# Designing a minibinder for a HicA family toxin

A tyrosine sits on one of the target's β-strands, offering a binder both an aromatic ring and a polar hydroxyl. The target is a type II toxin-antitoxin system HicA family toxin from Chloroflexota, and the starting binder is an 80-residue helical protein.

Target sequence: MSKKPEKTFALIFEKPDRNDIDWDDFITLLIYLGASIRQQGGSAHGIKLRNEYAVFHKPHPGHTLYQADLKRIRRFFTNAAIKKVEK

Starting binder: PPYELTKEQAKAIDDVAFLLFGPTEPLTDEERQALAADEDFRRKLERFIANPDAVQEFKPIRDRLYALLERARARRRRRQ

Modelled complex:
Amino acid sequence: MSKKPEKTFALIFEKPDRNDIDWDDFITLLIYLGASIRQQGGSAHGIKLRNEYAVFHKPHPGHTLYQADLKRIRRFFTNAAIKKVEK
Amino acid sequence: PPYELTKEQAKAIDDVAFLLFGPTEPLTDEERQALAADEDFRRKLERFIANPDAVQEFKPIRDRLYALLERARARRRRRQ
Repeated sequence: MSKKPEKTFALIFEKPDRNDIDWDDFITLLIYLGASIRQQGGSAHGIKLRNEYAVFHKPHPGHTLYQADLKRIRRFFTNAAIKKVEK
Repeated sequence: PPYELTKEQAKAIDDVAFLLFGPTEPLTDEERQALAADEDFRRKLERFIANPDAVQEFKPIRDRLYALLERARARRRRRQ
């Protein structure tokens, strides 16, 4: 069962960095925000949101976002001018 | 004569076009070749194939690539 987008967004920006944020919840958040997503083969996912684009990798093995990706994800949202997520 | 693109290169061009231009009509072979004729694009494409995070290297040339694509699309429309 996926988390509500506003909760997922809050967890992504929480400190200290979390290691338990589910990839599917991240994708659900992106779709909620109007992102376009293209699987590019393997783990690679091309993501376009507003005027920003990036490639993020689905975790394997496991199902949670890599902590190393959290800074890049935050920057992606900030550059796309996503400041908050409302219910 | 048309340029020879590998399947890997053709797929990579489609992936880059999605990232730069968003969801659009699927590219034709002619449109892929129009982009691949640009030498700087080809160099960046090989880096993107090796590491998809290199997609950011296309940002300075995005508008030129869009113009190349739209010229190819206009040529196709004129033949119909």

All structures and changes in binding here come from computation rather than measurement.

At the start, the binder's helix 1 lies against the target's strands, touching Arg38, Gln40 and that tyrosine, Tyr53, while helix 4 meets the target's Tyr53 and Val55. Mutations are always in the binder. Each mutant is made from, and compared with, the current lead, meaning the best design so far.

## 1. Mutant P23E/D53L

The binder's Pro23, in a loop, packs against target Ser36. Its Asp53, in helix 4, only grazes target Val55, His57 and Arg72. Might P23E/D53L be expected to bind more poorly?

Prediction: No, it should bind better, and it becomes the current lead. Binder Leu53 packs on target Val55, and Glu23 makes a backbone hydrogen bond with target Arg38. The binder's Leu19 and Pro52 also gain packing on target Ile47 and Ala44, respectively, although its Arg62 comes close to the like-charged target Lys48. Leucine plausibly suits a nonpolar valine better than aspartate does, but either mutation could contribute.

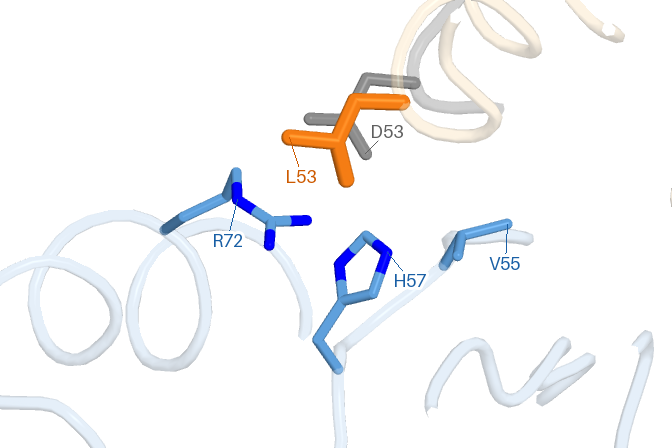
D53L is shown by target Val55, His57 and Arg72, with the old side chain gray, the new one orange and target residues blue. Dashes in these pictures mark polar contacts in a single prediction; a bond that most other predictions lack is treated as absent in the text.

## 2. Mutant L19M/T24A

In helix 1, binder Leu19 packs on target Gly46, Ile47 and Tyr53 and makes a backbone hydrogen bond with Lys48. The binder's loop residue Thr24 brushes target Arg38. Does L19M/T24A compromise binding relative to the current lead?

Prediction: Yes, severely, and the model cannot place the binder reliably. Methionine is hydrophobic too, but its flexible, unbranched chain may not reproduce leucine's fit.

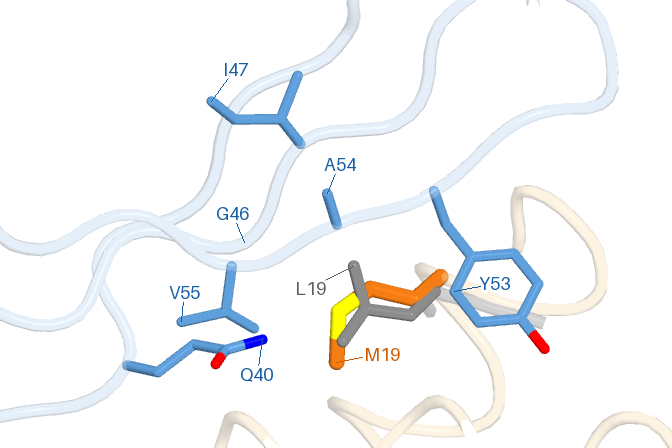
L19M is shown near target Gly46, Ile47 and Tyr53.

## 3. Mutant F58Y/R62K

Binder Phe58, in helix 4, hardly reaches target Tyr53. Binder Arg62, in helix 5, hydrogen-bonds to target Asn51 and lies near Lys48. Does F58Y/R62K make the association less stable?

Prediction: Yes, much less stable, with no trustworthy binding mode. Lysine keeps the charge but lacks arginine's broad hydrogen-bonding group, and tyrosine's hydroxyl might disturb the binder's own packing. Neither explanation is tested alone.

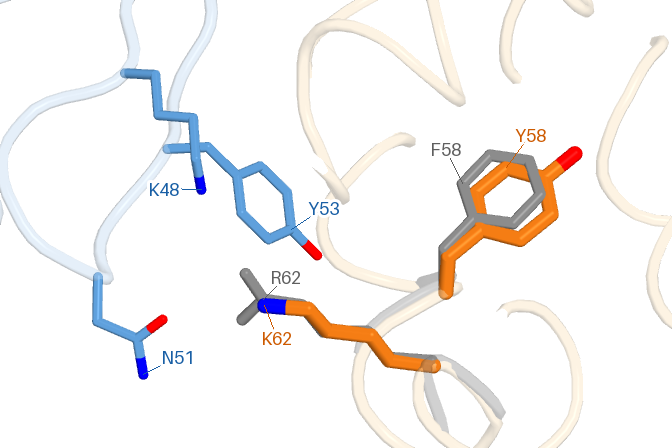
R62K and F58Y are overlaid on the lead's pose near target Lys48, Asn51 and Tyr53.

## 4. Mutant L19A/E23S

Binder Leu19 rests on target Gly46, Ile47 and Tyr53, and binder Glu23 has its backbone hydrogen bond with target Arg38. Should L19A/E23S bind more poorly?

Prediction: Yes, far poorer binding is expected, and the binder shifts. Ala19 keeps target Tyr53 and the Lys48 hydrogen bond but loses Gly46 and Ile47, while Ser23 only skims Arg38. Binder Phe18 gains contact with target Ile47, Lys48 and Tyr53, as binder Asp15, Leu20 and Pro52 lose packing. Alanine probably leaves a gap that this rearrangement fills poorly.

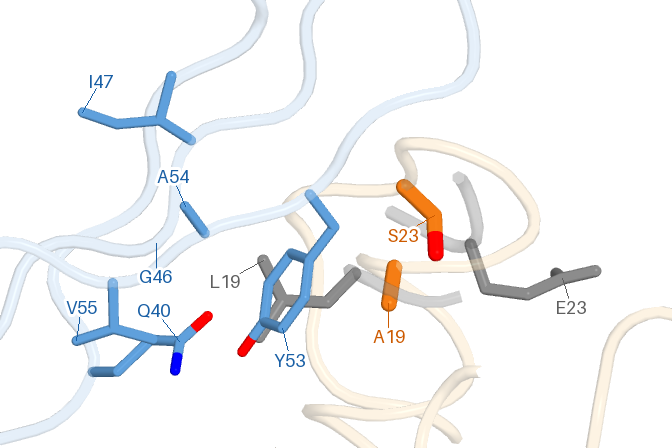
L19A and E23S are shown with target Gly46, Ile47 and Tyr53.

## 5. Mutant L20F/V55W

The binder's Leu20 (helix 1) and Val55 (helix 4) both pack on target Tyr53, with which that valine also shares a backbone hydrogen bond. Does L20F/V55W compromise binding?

Prediction: Yes, heavily, and no dependable complex emerges. Aromatic rings can stack on a tyrosine, but here the larger side chains may simply crowd it.

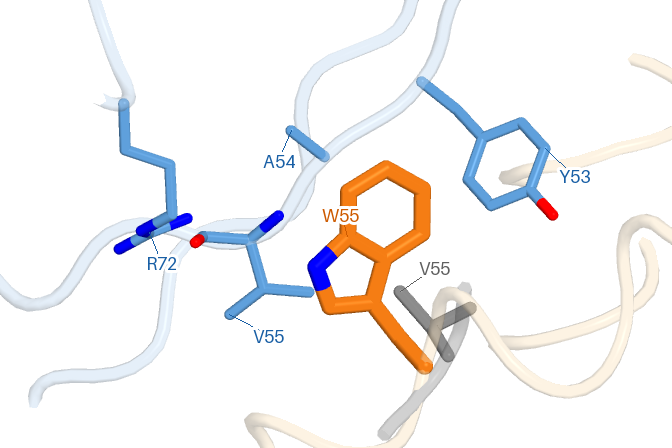
V55W is overlaid on the lead's pose beside target Tyr53, Ala54, Val55 and Arg72.

## 6. Mutant D15Y/F18D

In helix 1, binder Asp15 forms a salt bridge with target Arg38 and packs on Gln40. Binder Phe18 covers target Ser36, Ile37 and Arg38. Does D15Y/F18D destabilize the association?

Prediction: Yes, greatly, leaving the binder's position uncertain. The helix still carries an acid and a ring, but in exchanged places, which likely sacrifices both the salt bridge and the flat packing against the strand.

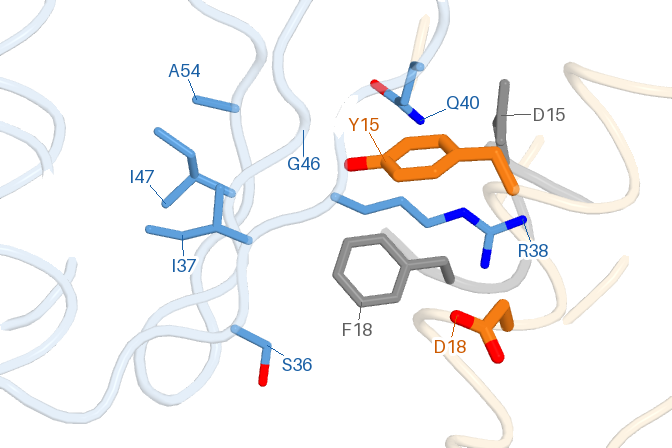
D15Y and F18D are overlaid on the lead's pose by target Ser36, Ile37, Arg38 and Gln40.

## 7. Mutant D14M/F18Y

Binder Asp14, in helix 1, lightly touches target Arg38, and binder Phe18 lies across target Ser36 to Arg38. Might D14M/F18Y be expected to bind more poorly?

Prediction: Yes, much more poorly, with no credible docking. Position 18 may not accommodate an added polar group, though removing an acid near the arginine could also matter.

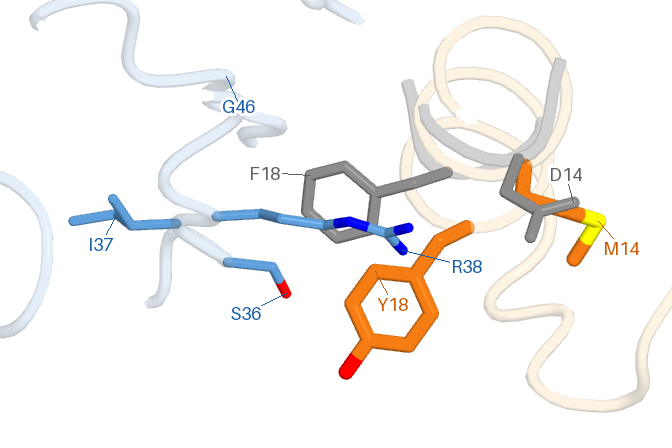
F18Y and D14M are overlaid on the lead's pose near target Ser36, Ile37 and Arg38.

## 8. Mutant D15L/F48Q

Binder Asp15 pairs with target Arg38 and touches Gln40, which binder Phe48, in helix 3, only just reaches. Does D15L/F48Q compromise binding?

Prediction: Yes, by a wide margin. Leu15 packs on target Arg38 and Gln40, Gln48 hydrogen-bonds to Gln40, and binder Leu53 reaches target Arg72. The salt bridge is gone, however, as are binder Lys11's hydrogen bond to the Gln40 backbone and some packing by binder Phe18 and Pro52. Nonpolar contact seems a poor substitute for charge pairing, although losing Phe48 might also loosen the binder's fold.

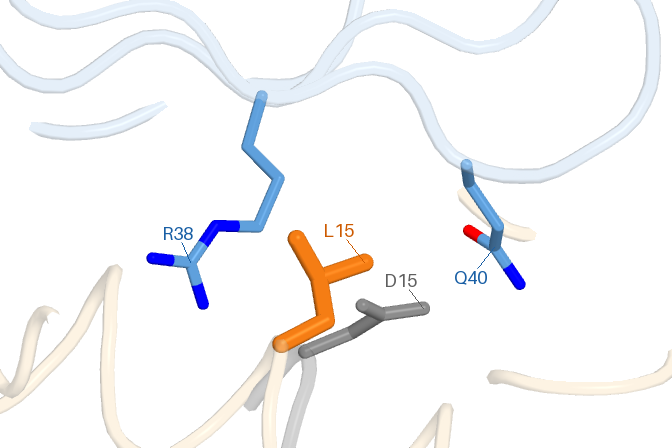
D15L is shown beside target Arg38 and Gln40.

## 9. Mutant L20D/K59V

Binder Leu20 leans on target Tyr53. Binder Lys59, in helix 4, packs on the same tyrosine, shares a backbone hydrogen bond with it and forms a salt bridge with target Glu52. Does L20D/K59V make the association less stable?

Prediction: Yes, far less stable, and the model settles on no clear arrangement. Aspartate probably covers the ring poorly, and valine cannot pair with a glutamate.

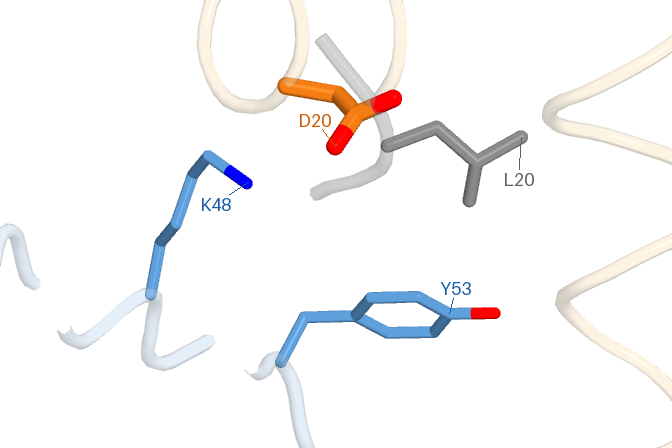
L20D is overlaid on the lead's pose near target Lys48 and Tyr53.

## 10. Mutant D15H/F18Q

Binder Asp15 and Phe18 both engage target Arg38, through charge and packing respectively. Should D15H/F18Q bind more poorly?

Prediction: Yes, much poorer binding is expected, without a reliable pose. Both replacements can hydrogen-bond, but histidine lacks the negative charge and glutamine the broad nonpolar face that this strand appears to prefer.

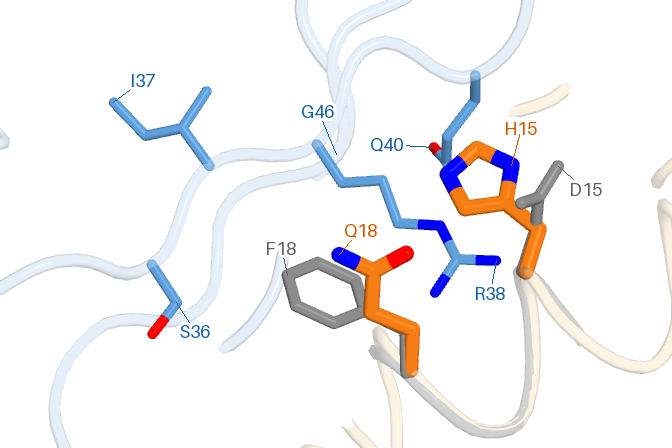
F18Q and D15H are overlaid on the lead's pose by target Ser36, Ile37, Arg38 and Gln40.

## 11. Mutant E39P/L53D

Binder Glu39, in helix 3, has no lasting contact with the target, while binder Leu53 packs on target Val55. Does E39P/L53D compromise binding?

Prediction: Yes, it compromises it. Pro39 stays off the target, and the restored Asp53 forms a salt bridge with target Arg72. Binder Leu19 loses target Ile47, and the backbone hydrogen bonds of binder Glu23 and Val55 disappear. The new ion pair may be worth less than leucine's packing, but proline could also distort helix 3.

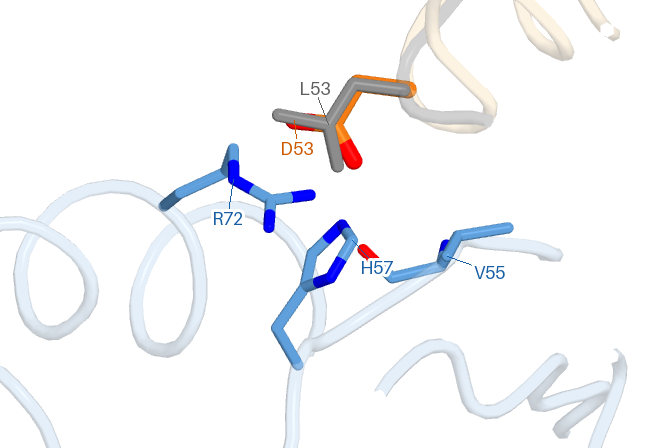
L53D is shown with target Val55, His57 and Arg72.

## 12. Mutant K11R/L19R

In helix 1, binder Lys11 hydrogen-bonds to the backbone of target Gln40, and binder Leu19 sits against target Gly46, Ile47 and Tyr53. Does K11R/L19R destabilize the association?

Prediction: Yes, sharply, and the binder finds no convincing placement. Arg19 is the likelier cause, since it would put a long, positive side chain on a largely nonpolar patch beside target Lys48.

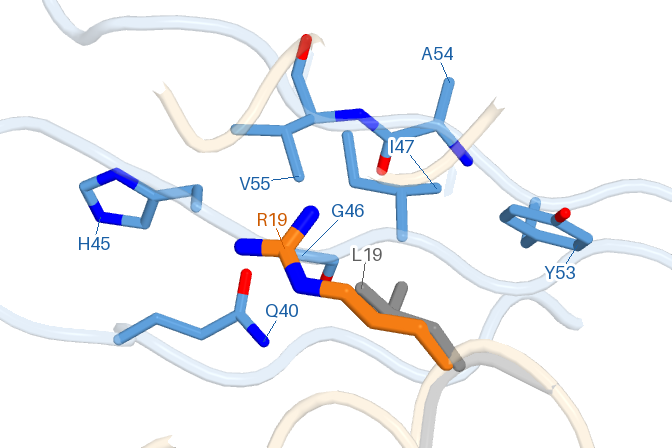
L19R is overlaid on the lead's pose near target Gly46, Ile47 and Tyr53.

## 13. Mutant E8K/E25K

Neither binder Glu8, in helix 1, nor binder Glu25, in a loop, touches the target consistently. Might E8K/E25K be expected to bind more poorly?

Prediction: No, it should bind better, and it takes over as the current lead, keeping P23E/D53L. Neither lysine makes a steady contact with the target, so the contacts do not explain the gain.

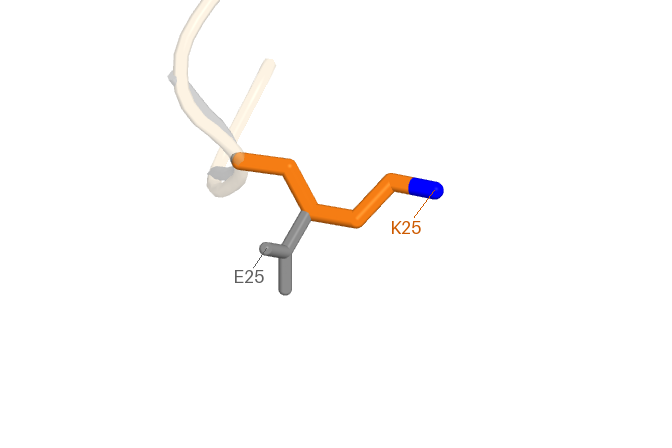
E25K is shown, with no target residue near enough to draw.

## 14. Mutant E4K/P52F

The binder's loop residue Glu4 makes no regular target contact. Its Pro52, in helix 4, packs on target Ala44 and Val55. Does E4K/P52F compromise binding relative to the current lead?

Prediction: Yes, severely, with no well-defined complex. Phenylalanine may be too bulky for the spot that compact proline fills, and it also removes proline's constraint on the backbone.

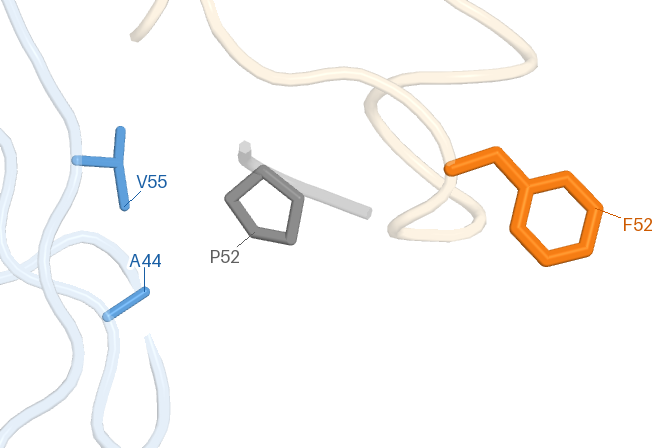
P52F is overlaid on the lead's pose beside target Ala44 and Val55.

## 15. Mutant D14E/L20F

Binder Asp14 grazes target Arg38, and binder Leu20 packs on target Tyr53. Does D14E/L20F make the association less stable?

Prediction: Yes, much less stable, and the docking is unresolved. D14E preserves charge at a marginal contact, so suspicion falls on L20F, also present in mutant 5. Position 20 seems to need leucine's size as well as its nonpolar character.

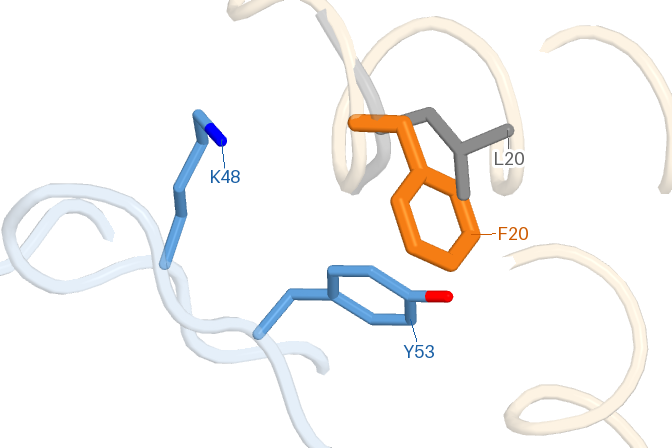
L20F is overlaid on the lead's pose near target Lys48 and Tyr53.

## 16. Mutant L19M/Q56S

Binder Leu19 contacts target Gly46, Ile47, Lys48 and Tyr53. Binder Gln56, in helix 4, packs on that tyrosine and hydrogen-bonds to its backbone. Should L19M/Q56S bind more poorly?

Prediction: Yes, far poorer binding is expected. Met19 keeps target Gly46 and Tyr53 and reaches Gln40 and Val55, but gives up Ile47 and the Lys48 hydrogen bond. Ser56 scarcely touches the tyrosine, and binder Val55 and Arg62 lose their hydrogen bonds to target Tyr53 and Asn51. Methionine apparently seats differently, while serine is probably too short to replace glutamine.

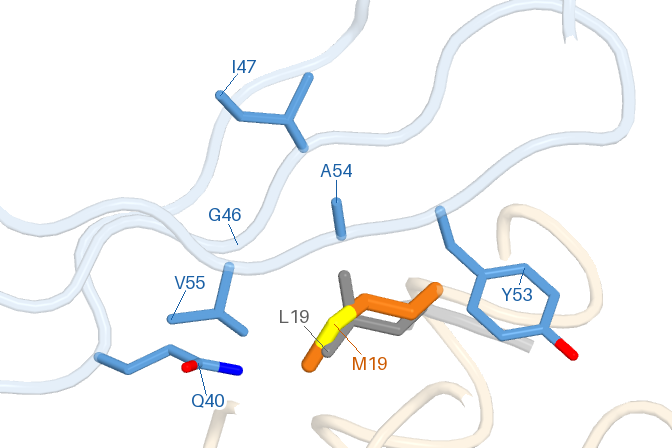
L19M is shown among target Gln40, Gly46, Ile47, Tyr53 and Val55.

## 17. Mutant E23Y/L53I

In the current lead, binder Glu23 only brushes target Arg38, and binder Leu53 packs on target Val55. Does E23Y/L53I compromise binding?

Prediction: Yes, binding is weaker. Tyr23 likewise makes little contact with target Arg38, while Ile53 packs on target His57 and Arg72 instead of Val55. Binder Val55 and Arg62 again lose their hydrogen bonds. Isoleucine branches closer to the backbone than leucine, which may reposition helix 4.

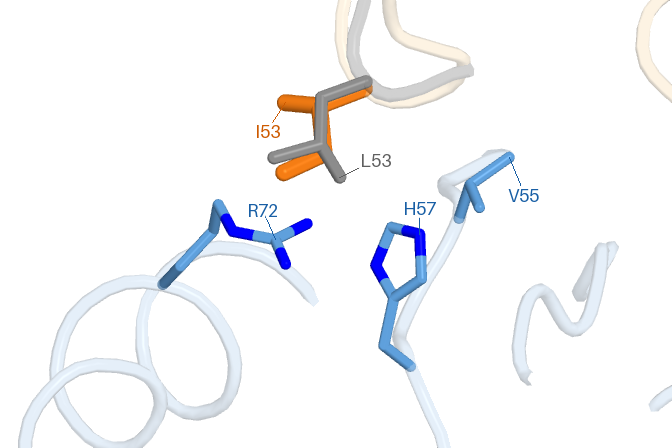
L53I is shown with target Val55, His57 and Arg72.

## 18. Mutant L19M/L53A

Binder Leu19 packs on target Gly46, Ile47 and Tyr53, and binder Leu53 on target Val55. Does L19M/L53A destabilize the association?

Prediction: Yes, greatly, and no pose can be trusted. Alanine probably falls short of the target's valine. L19M has now accompanied a large predicted loss with each of its partner mutations, which suggests it is harmful in itself.

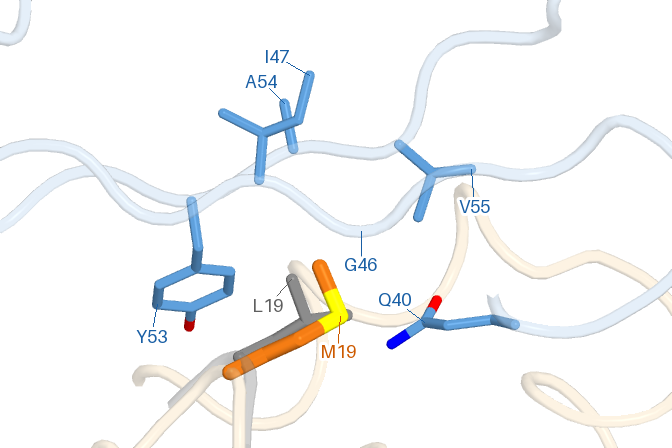
L19M is shown near target Gly46, Ile47, Tyr53 and Val55.

## 19. Mutant L19I/L53F

The same binder leucines change here: Leu19, against target Gly46, Ile47 and Tyr53, and Leu53, against target Val55. Might L19I/L53F be expected to bind more poorly?

Prediction: Yes, much more poorly, with no reliable placement. Both positions stay hydrophobic, so shape is the likely problem, whether isoleucine's branching, phenylalanine's bulk or both.

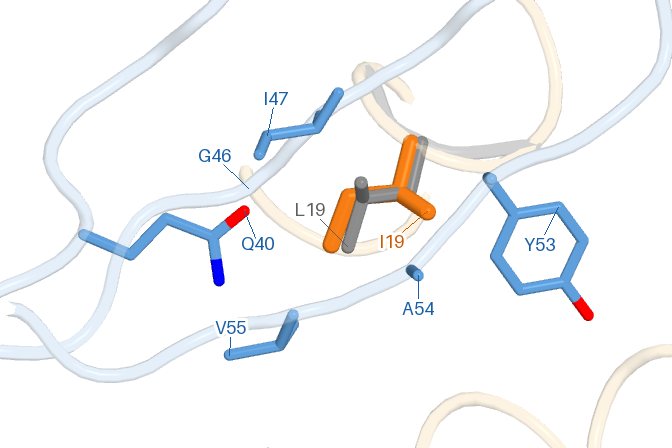
L19I is overlaid on the lead's pose by target Gly46, Ile47 and Tyr53.

## The final design

The best design is mutant 13, which carries E8K/P23E/E25K/D53L. It is predicted to bind far better than the starting design, and its interface is modelled with confidence.

Final binder: PPYELTKKQAKAIDDVAFLLFGETKPLTDEERQALAADEDFRRKLERFIANPLAVQEFKPIRDRLYALLERARARRRRRQ

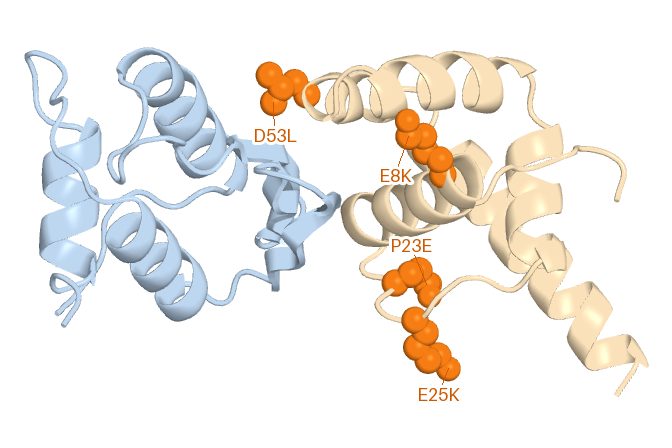
The whole final complex is shown with the target pale blue, the binder pale orange and side chains that differ from the start as orange spheres.

## What this target wants from a binder

Because the mutations came in pairs, the preferences at single positions are inferences.

In helix 1, the predictions favor leucine at 19, fitted against target Gly46, Ile47 and Tyr53, and leucine at 20, also on the tyrosine. They favor phenylalanine at 18 over target Ser36 to Arg38, aspartate at 15 to pair with Arg38, and lysine at 11 to reach the Gln40 backbone.

In helix 4, they favor compact proline at 52 and leucine at 53 against target Val55. The binder's Val55, Gln56, Lys59 and Arg62 surround target Tyr53, combining packing with hydrogen bonds along that stretch of the target, and Lys59 pairs with target Glu52. The lysines at binder positions 8 and 25 are favored together, for reasons the contacts leave open.

The predictions argue against larger aromatic residues at binder positions 20, 52 and 55, polar replacements at 18, charges at 19 or 20, and loss of the acid at 15. Even conservative swaps deserve caution: every mutant that replaces Leu19, including those with methionine or isoleucine, is predicted to bind far more poorly.